Nanobody mutations at an O-methyltransferase interface

The starting design was a 120-residue nanobody (VHH) modelled against a patch of strands, helices and loops on an O-methyltransferase from the Bacteroidota/Chlorobiota group. All structures were predicted, and all changes in binding were computed from them rather than measured.

Starting nanobody: EVQLVESGGGLVQPGGSLTLSCAASGFTGPIRIMAWYRQAPGKKRELVAGVRRFGFTKYMDSVKGRFTISRDNAKNSVYLQMNSLRAEDTAVYYCAASQTASTEEKDYYWGQGTLVTVSS

Target, possibly a single domain of the enzyme: MSSSPTQVTEEIYQYLRKNFSSEDEFLRQLKLDAKEAGIPEICISEEQGKFLQFFLKSINAKYVLEIGSLAGYSAITMARALPEGGKLIAVEIFDKNARFIEKMAEKAGLADKIEVINADAKDFLADWKPEFELDFVFVDADKKGYKTYFELTTPHIRKGGVFAADNALGFGHIAEPNPKSEPGNVKAIQEMNQILKNSPLYDSCLVTVGDGMAMGIKL

Residues were numbered sequentially along each chain, without an antibody scheme. The binder's CDR2 lay along a target strand, where Arg53 and Phe54 made backbone hydrogen bonds to target Glu115 and Arg52 rested on target Ile117. Binder Phe56 sat against target Ile89, Phe124 and Trp128. On a neighbouring helix, target Glu102 formed a salt bridge with Arg32 of CDR1, as did target Arg99 with Asp107 of CDR3.

Step 1. The Arg52Lys/Phe54Tyr substitutions reduced predicted affinity relative to the starting design. In CDR2, Arg52 had lain against target Ile117, and Phe54 among target Lys87, Lys113, Ile114 and Glu115. Neither new residue could be placed reliably, so the contacts did not show whether the lost guanidinium group or the added hydroxyl was responsible. The starting design remained the current lead.

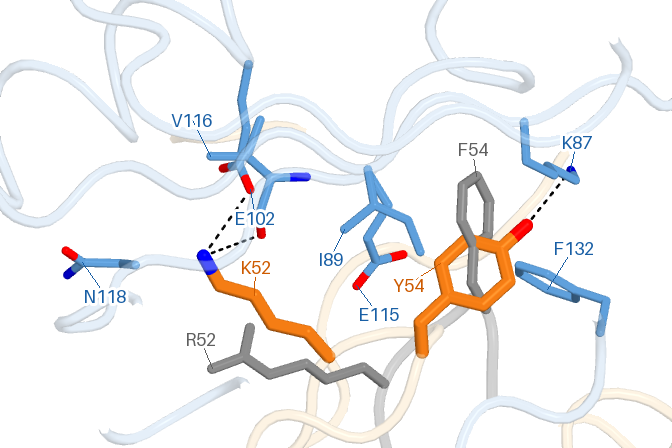
Arg52Lys/Phe54Tyr, with old side chains in gray, new ones in orange and target residues, including Lys87, Ile89 and Glu115, in blue. These views use one predicted model apiece and draw its polar contacts as dashes; the text follows the consensus of the predictions, so the two can differ.

Step 2. Phe56Tyr, compared with the current lead, produced tighter predicted binding. This CDR2 ring stayed against target Phe124 and Trp128, left Ile89 and reached Ile117 and Asp127. A ring with a polar tip may have suited this border between hydrophobic and charged surface. Elsewhere, binder Arg52 settled against target Glu115 and binder Ala101 against target Glu102, although binder Glu104 came near the like charge of target Asp95. The mutation was kept.

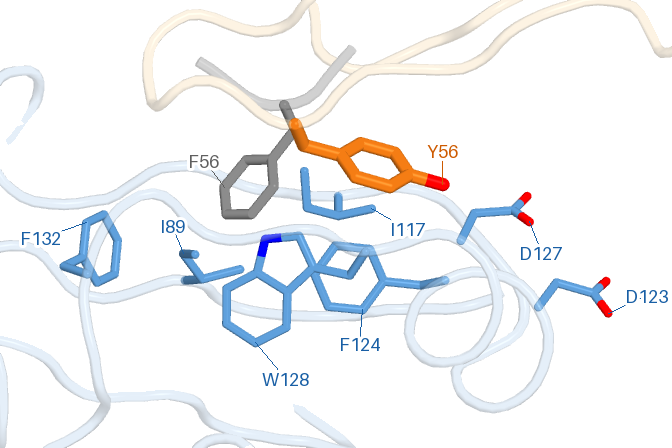
Phe56Tyr with target Ile89, Ile117, Phe124, Asp127 and Trp128.

Step 3. Carrying Arg52Lys alone, the binder was predicted to bind less well than the current lead. The arginine had lain across target Glu115 and Ile117 and hydrogen-bonded to the backbone of Val116. The lysine's position was uncertain, but since it preserved the charge, arginine's flat end group probably mattered more than charge on this strand. The mutation was dropped.

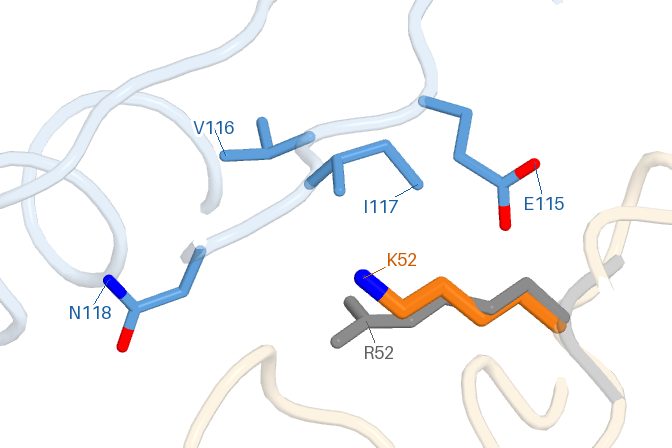
Arg52Lys, superimposed on the earlier design's pose, with target Glu115, Val116, Ile117 and Asn118.

Step 4. Phe54Met yielded a looser binder in the model and was set aside. The methionine still touched target Lys87 and Glu115, but traded Lys113 and Ile114 for Ile89 and Phe132, and its backbone hydrogen bond moved from Glu115 to Trp128. Binder Arg32 and Arg52 lost hydrogen bonds to the target strand. New salt bridges to target Glu115 did not compensate, suggesting that the ring had helped hold CDR2 in register.

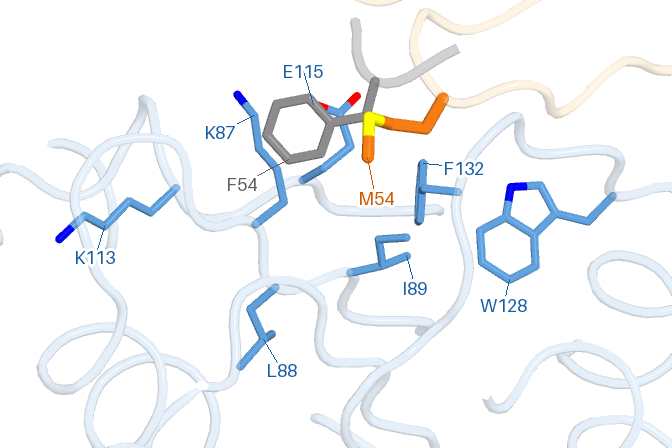
Phe54Met with target Lys87, Ile89, Lys113, Glu115, Trp128 and Phe132.

Step 5. The Arg32Tyr substitution sharply reduced predicted affinity. The CDR1 arginine had linked helix and strand, pairing with target Glu102 and hydrogen-bonding to the backbone of target Ile114. The model gave no dependable placement for the tyrosine, but removing a positive charge beside an acidic side chain was a plausible cause. Arg32 stayed.

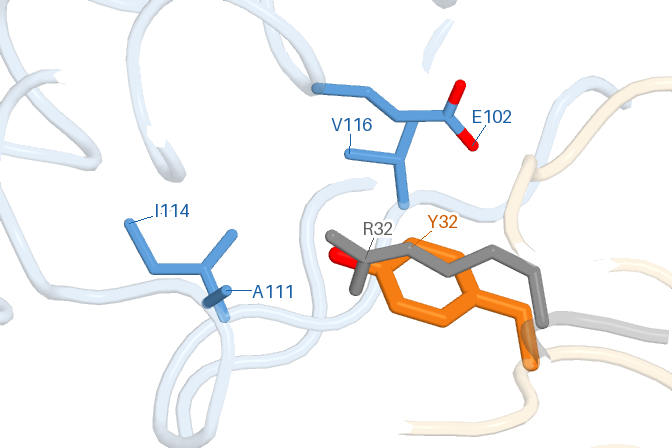
Arg32Tyr with target Glu102, Ala111, Ile114 and Val116.

Step 6. Thr100Arg produced looser computed binding than the current lead and was not kept. The CDR3 threonine had only grazed target Arg99 and Glu102. An arginine there might have been repelled by the former as much as it was attracted by the latter, but its position was too uncertain to tell.

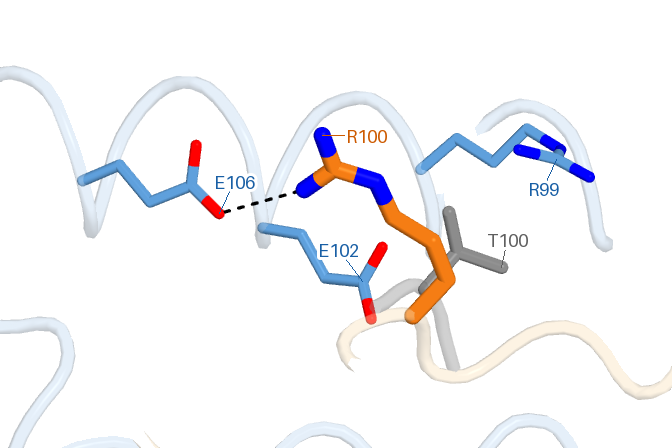
Thr100Arg with target Arg99, Glu102 and Glu106.

Step 7. With Asp107Leu, the binder was impaired in predicted binding. The CDR3 aspartate had formed a salt bridge with target Arg99, which leucine, similar in shape but uncharged, could not make. That loss was the likely reason, although the leucine itself could not be located with confidence. Asp107 was retained.

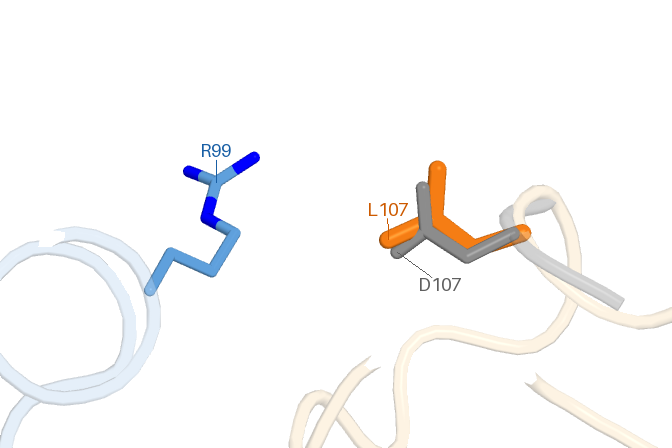
Asp107Leu with target Arg99.

Step 8. Arg52Tyr, applied to the current lead, yielded a binder predicted to be tighter. The tyrosine kept the contacts with target Glu115 and Ile117 while giving up the hydrogen bond to the Val116 backbone, and binder Arg32 gained packing against target Glu102. Neither that bond nor a positive charge was therefore essential at position 52. Together with the lysine result, this suggested a preference for a broad, flat side chain over the strand. Tyr52 joined Tyr56 in the lead.

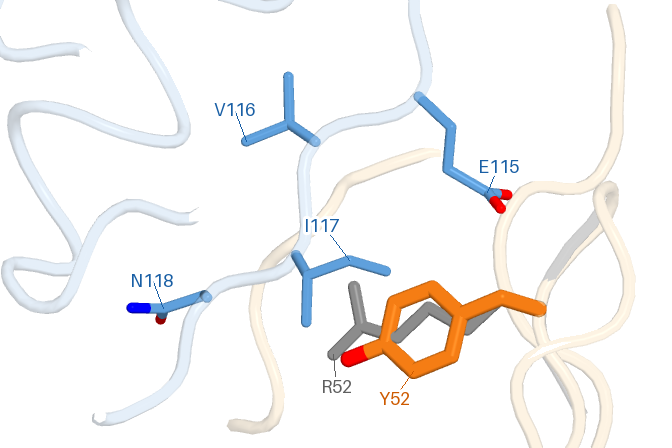
Arg52Tyr with target Glu115, Val116, Ile117 and Asn118.

Step 9. The Pro30Ile/Ala101Ile substitutions enhanced predicted affinity. In CDR1, the proline had made no lasting contact, whereas Ile30 reached the target loop at Ala111 and Asp112. In CDR3, Ile101 kept the alanine's backbone hydrogen bond to target Glu102 and its contact with Val116, and added packing against Ala98, Arg99 and Glu102. The extra contact may have outweighed losses at binder Arg32, Arg53 and Phe54, but neither mutation could be credited alone. Both were carried forward.

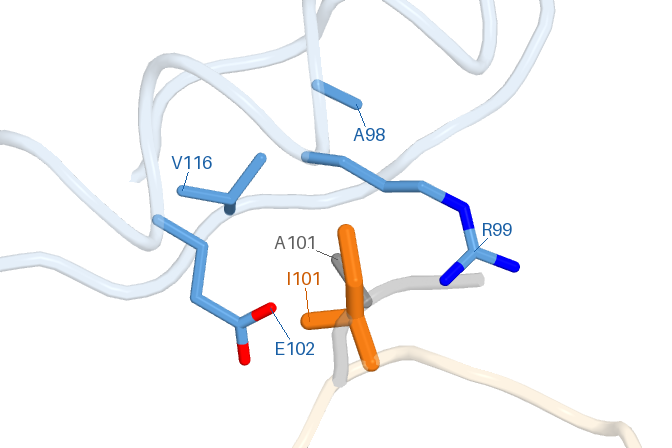
Ala101Ile with target Ala98, Arg99, Glu102 and Val116.

Step 10. Thr100Tyr/Ile101Ala/Ser102Ala produced tighter modelled binding than the current lead. Binder Thr100 and Ser102 had scarcely met the target helix. Now Tyr100 leaned on target Arg99, and Ala102 fitted against target Asp95, Arg99 and Asn118, with a backbone hydrogen bond to Arg99. Position 101 reverted to alanine and gave up its added packing, while binder Arg53 took over from Arg32 in bonding to the backbone of target Ala111 and Ile114. Small residues may have let CDR3 sit closer, though individual effects were not separated. This variant became the lead.

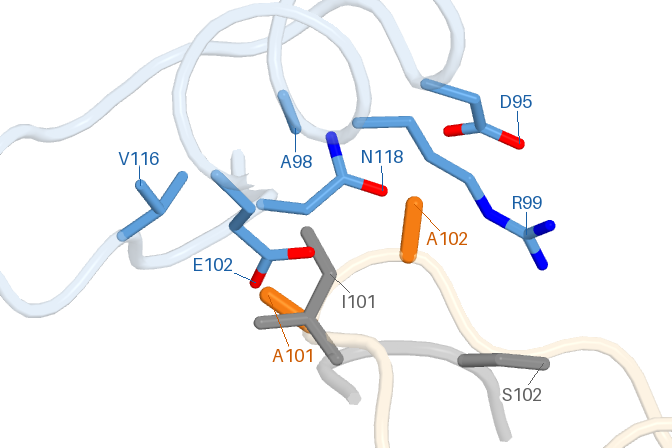
Ile101Ala/Ser102Ala with target Asp95, Ala98, Arg99, Glu102, Val116 and Asn118.

Step 11. Carrying Asp107Met, the binder was expected to bind more weakly than the current lead. The salt bridge to target Arg99 vanished, and the methionine found no stable partner. Binder Ala102 also lost its hydrogen bond to target Arg99 and its contacts with Asp95 and Asn118. As with leucine, a hydrophobic residue did not replace the charge pair, which perhaps also steadied the rest of CDR3. The mutation was discarded.

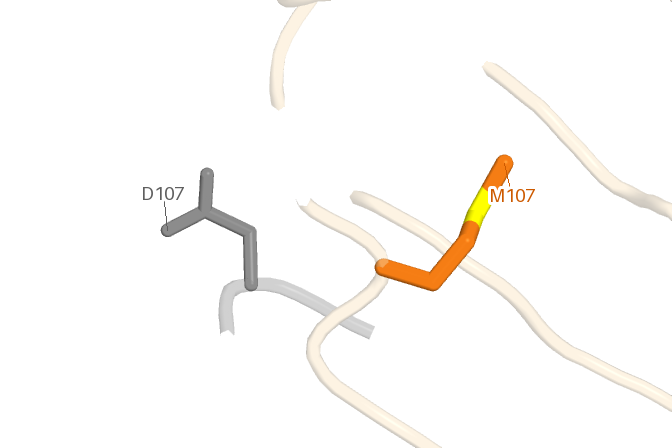
Asp107Met, with the old binder superimposed on the new pose and no target residue near enough to draw.

Step 12. Phe54Arg/Ala101Leu/Glu104Trp yielded a much looser binder in the prediction. It removed the ring nestled among target Lys87, Ile89 and Lys113 to Glu115, enlarged the alanine beside target Val116, and replaced the glutamate near target Asp95. An arginine beside the target's lysines was one possible problem, but none of the new residues had a trustworthy position, and the loss could not be assigned. The lead was unchanged.

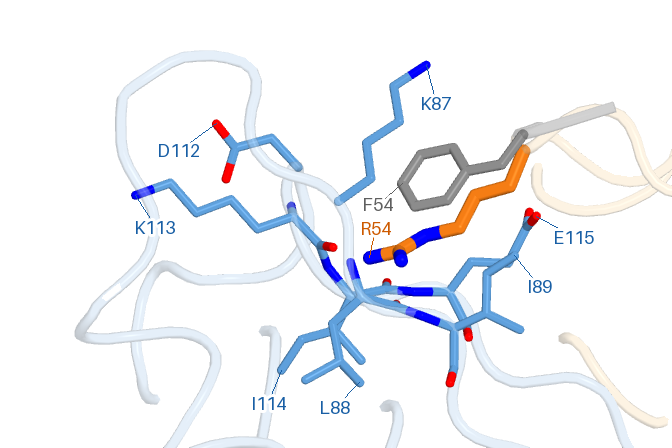
Phe54Arg, superimposed on the earlier design's pose, with target Lys87, Ile89, Lys113, Ile114 and Glu115.

Step 13. The Tyr56Val substitution was roughly neutral for predicted affinity. Valine held on to target Ile117 and Phe124 but no longer reached Trp128, and binder Ile30 shifted from target Ala111 to Glu106. An aromatic ring thus appeared dispensable at position 56 in this background. With no clear gain, the lead kept tyrosine.

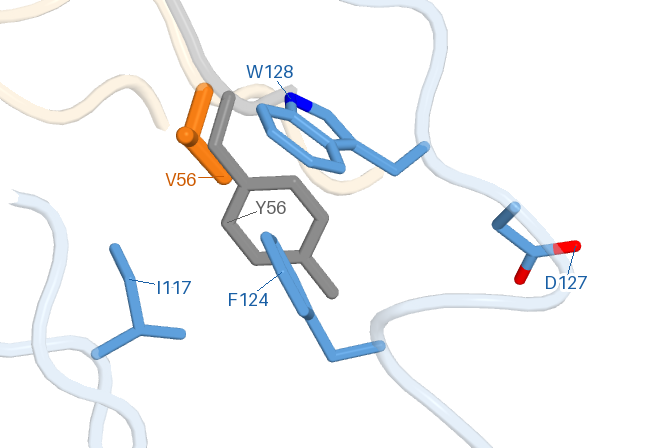
Tyr56Val with target Ile117, Phe124, Asp127 and Trp128.

Step 14. Tyr56Leu produced looser predicted binding than the current lead and was not adopted. Leucine retained the contacts with target Ile117, Phe124 and Trp128 and added Ile89, while binder Ile30 lost target Ala111. Phenylalanine had also touched target Ile89 and fared worse than tyrosine, so leaning that way may have been unhelpful, but the contacts offered no firm explanation.

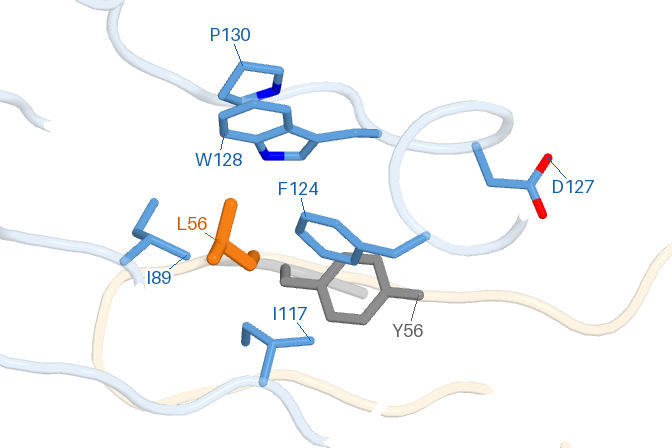
Tyr56Leu with target Ile89, Ile117, Phe124 and Trp128.

Step 15. With Ala102Trp, the binder was severely impaired in computed binding. The tryptophan lay against target Arg99 and Glu102, without the alanine's contacts with Asp95 and Asn118 or its backbone hydrogen bond to Arg99. The rearrangement extended to CDR2, where Arg53 lost its backbone hydrogen bond to target Glu115. Despite some new contacts elsewhere, the indole was probably too bulky for the site and displaced the binder. Alanine stayed.

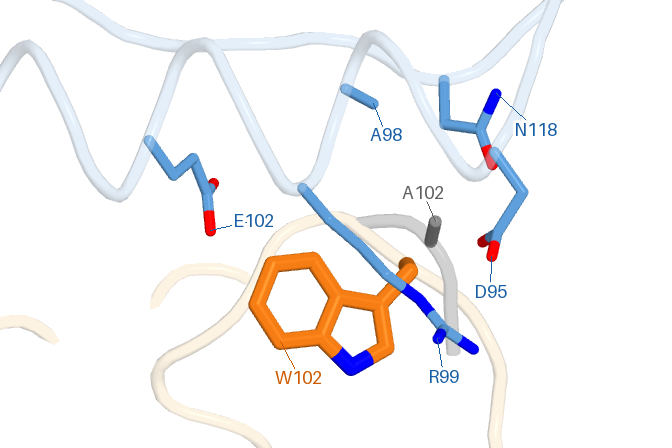
Ala102Trp with target Asp95, Ala98, Arg99, Glu102 and Asn118.

Step 16. Tyr100His yielded a binder predicted to be about equivalent to the current lead. Histidine rested on target Arg99 as tyrosine had, and added a hydrogen bond to target Glu102 that brought no evident benefit. Either ring seemed able to cover the arginine, and Tyr100 was retained.

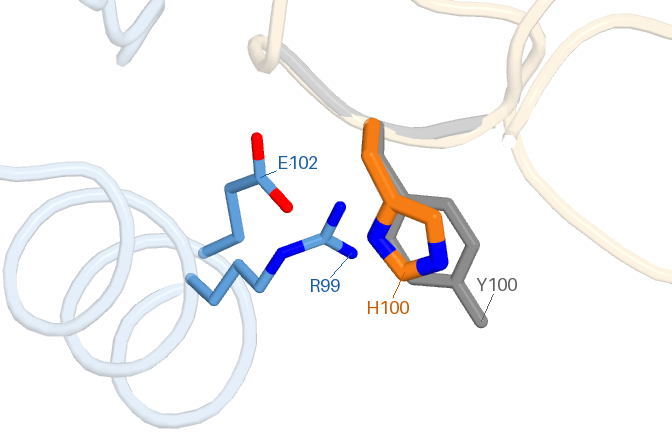
Tyr100His with target Arg99 and Glu102.

Step 17. The Arg53Lys/Ala102Thr/Asp107Tyr substitutions greatly reduced predicted affinity. Binder Lys53 kept the backbone hydrogen bond to target Glu115, but lost the salt bridge to it and the bonds to the Ala111 and Ile114 backbone. Binder Thr102 exchanged the alanine's contacts for a hydrogen bond to target Asp95. Binder Tyr107 touched and hydrogen-bonded to target Arg99 but offered no opposite charge. Any of these changes could have contributed, and none was kept.

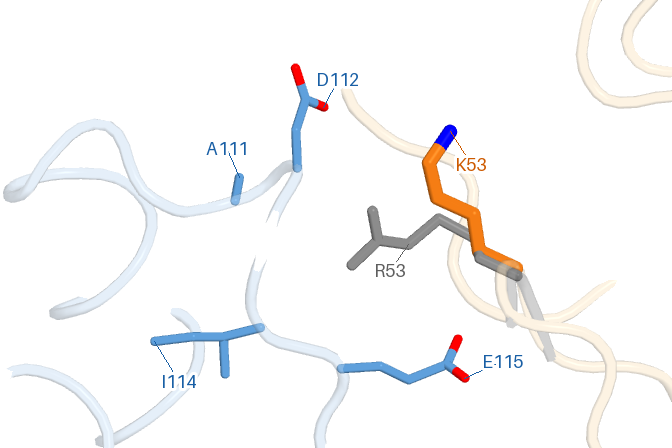
Arg53Lys with target Ala111, Asp112, Ile114 and Glu115.

The best design was the lead from step 10, which differed from the start by Pro30Ile/Arg52Tyr/Phe56Tyr/Thr100Tyr/Ser102Ala. It was predicted to bind far better than the starting nanobody, and its interface was modelled with moderate confidence.

Final nanobody: EVQLVESGGGLVQPGGSLTLSCAASGFTGIIRIMAWYRQAPGKKRELVAGVYRFGYTKYMDSVKGRFTISRDNAKNSVYLQMNSLRAEDTAVYYCAASQYAATEEKDYYWGQGTLVTVSS

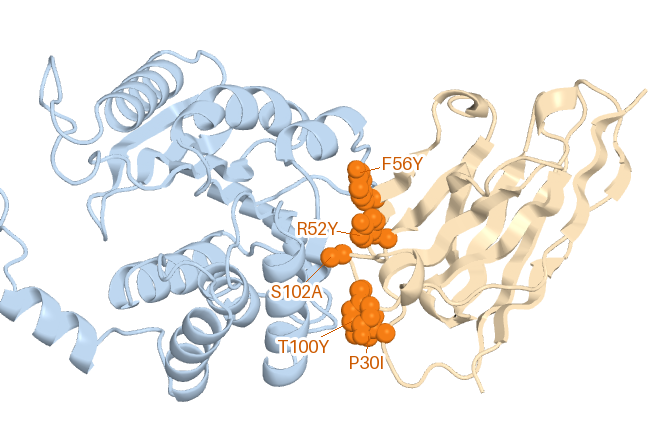
The whole final complex, with the target in pale blue, the binder in pale orange and side chains that differ from the start as orange spheres.

Along the target strand from Ile114 to Asn118, the predictions favored a CDR2 held by backbone hydrogen bonds and flat side chains. Binder position 52 did best with tyrosine and worst with lysine, and position 54 preferred phenylalanine to methionine. Position 56 accepted tyrosine or valine against target Ile117 and Phe124, while phenylalanine and leucine each fell short of tyrosine. Binder Arg53 bonded to both the strand and the preceding loop, and binder Ile30 touched that loop, although neither position was tested alone.

On the target helix, the predictions favored complementary charges: binder Arg32 facing target Glu102 and Glu106, and binder Asp107 facing target Arg99. The best-scoring CDR3 combined a ring at position 100, tyrosine or histidine, with alanines at 101 and 102, though isoleucine at 101 had also featured in an improved lead. The changes to avoid here were uncharged replacements for binder Arg32 or Asp107, arginine at position 100 and a bulky side chain at position 102.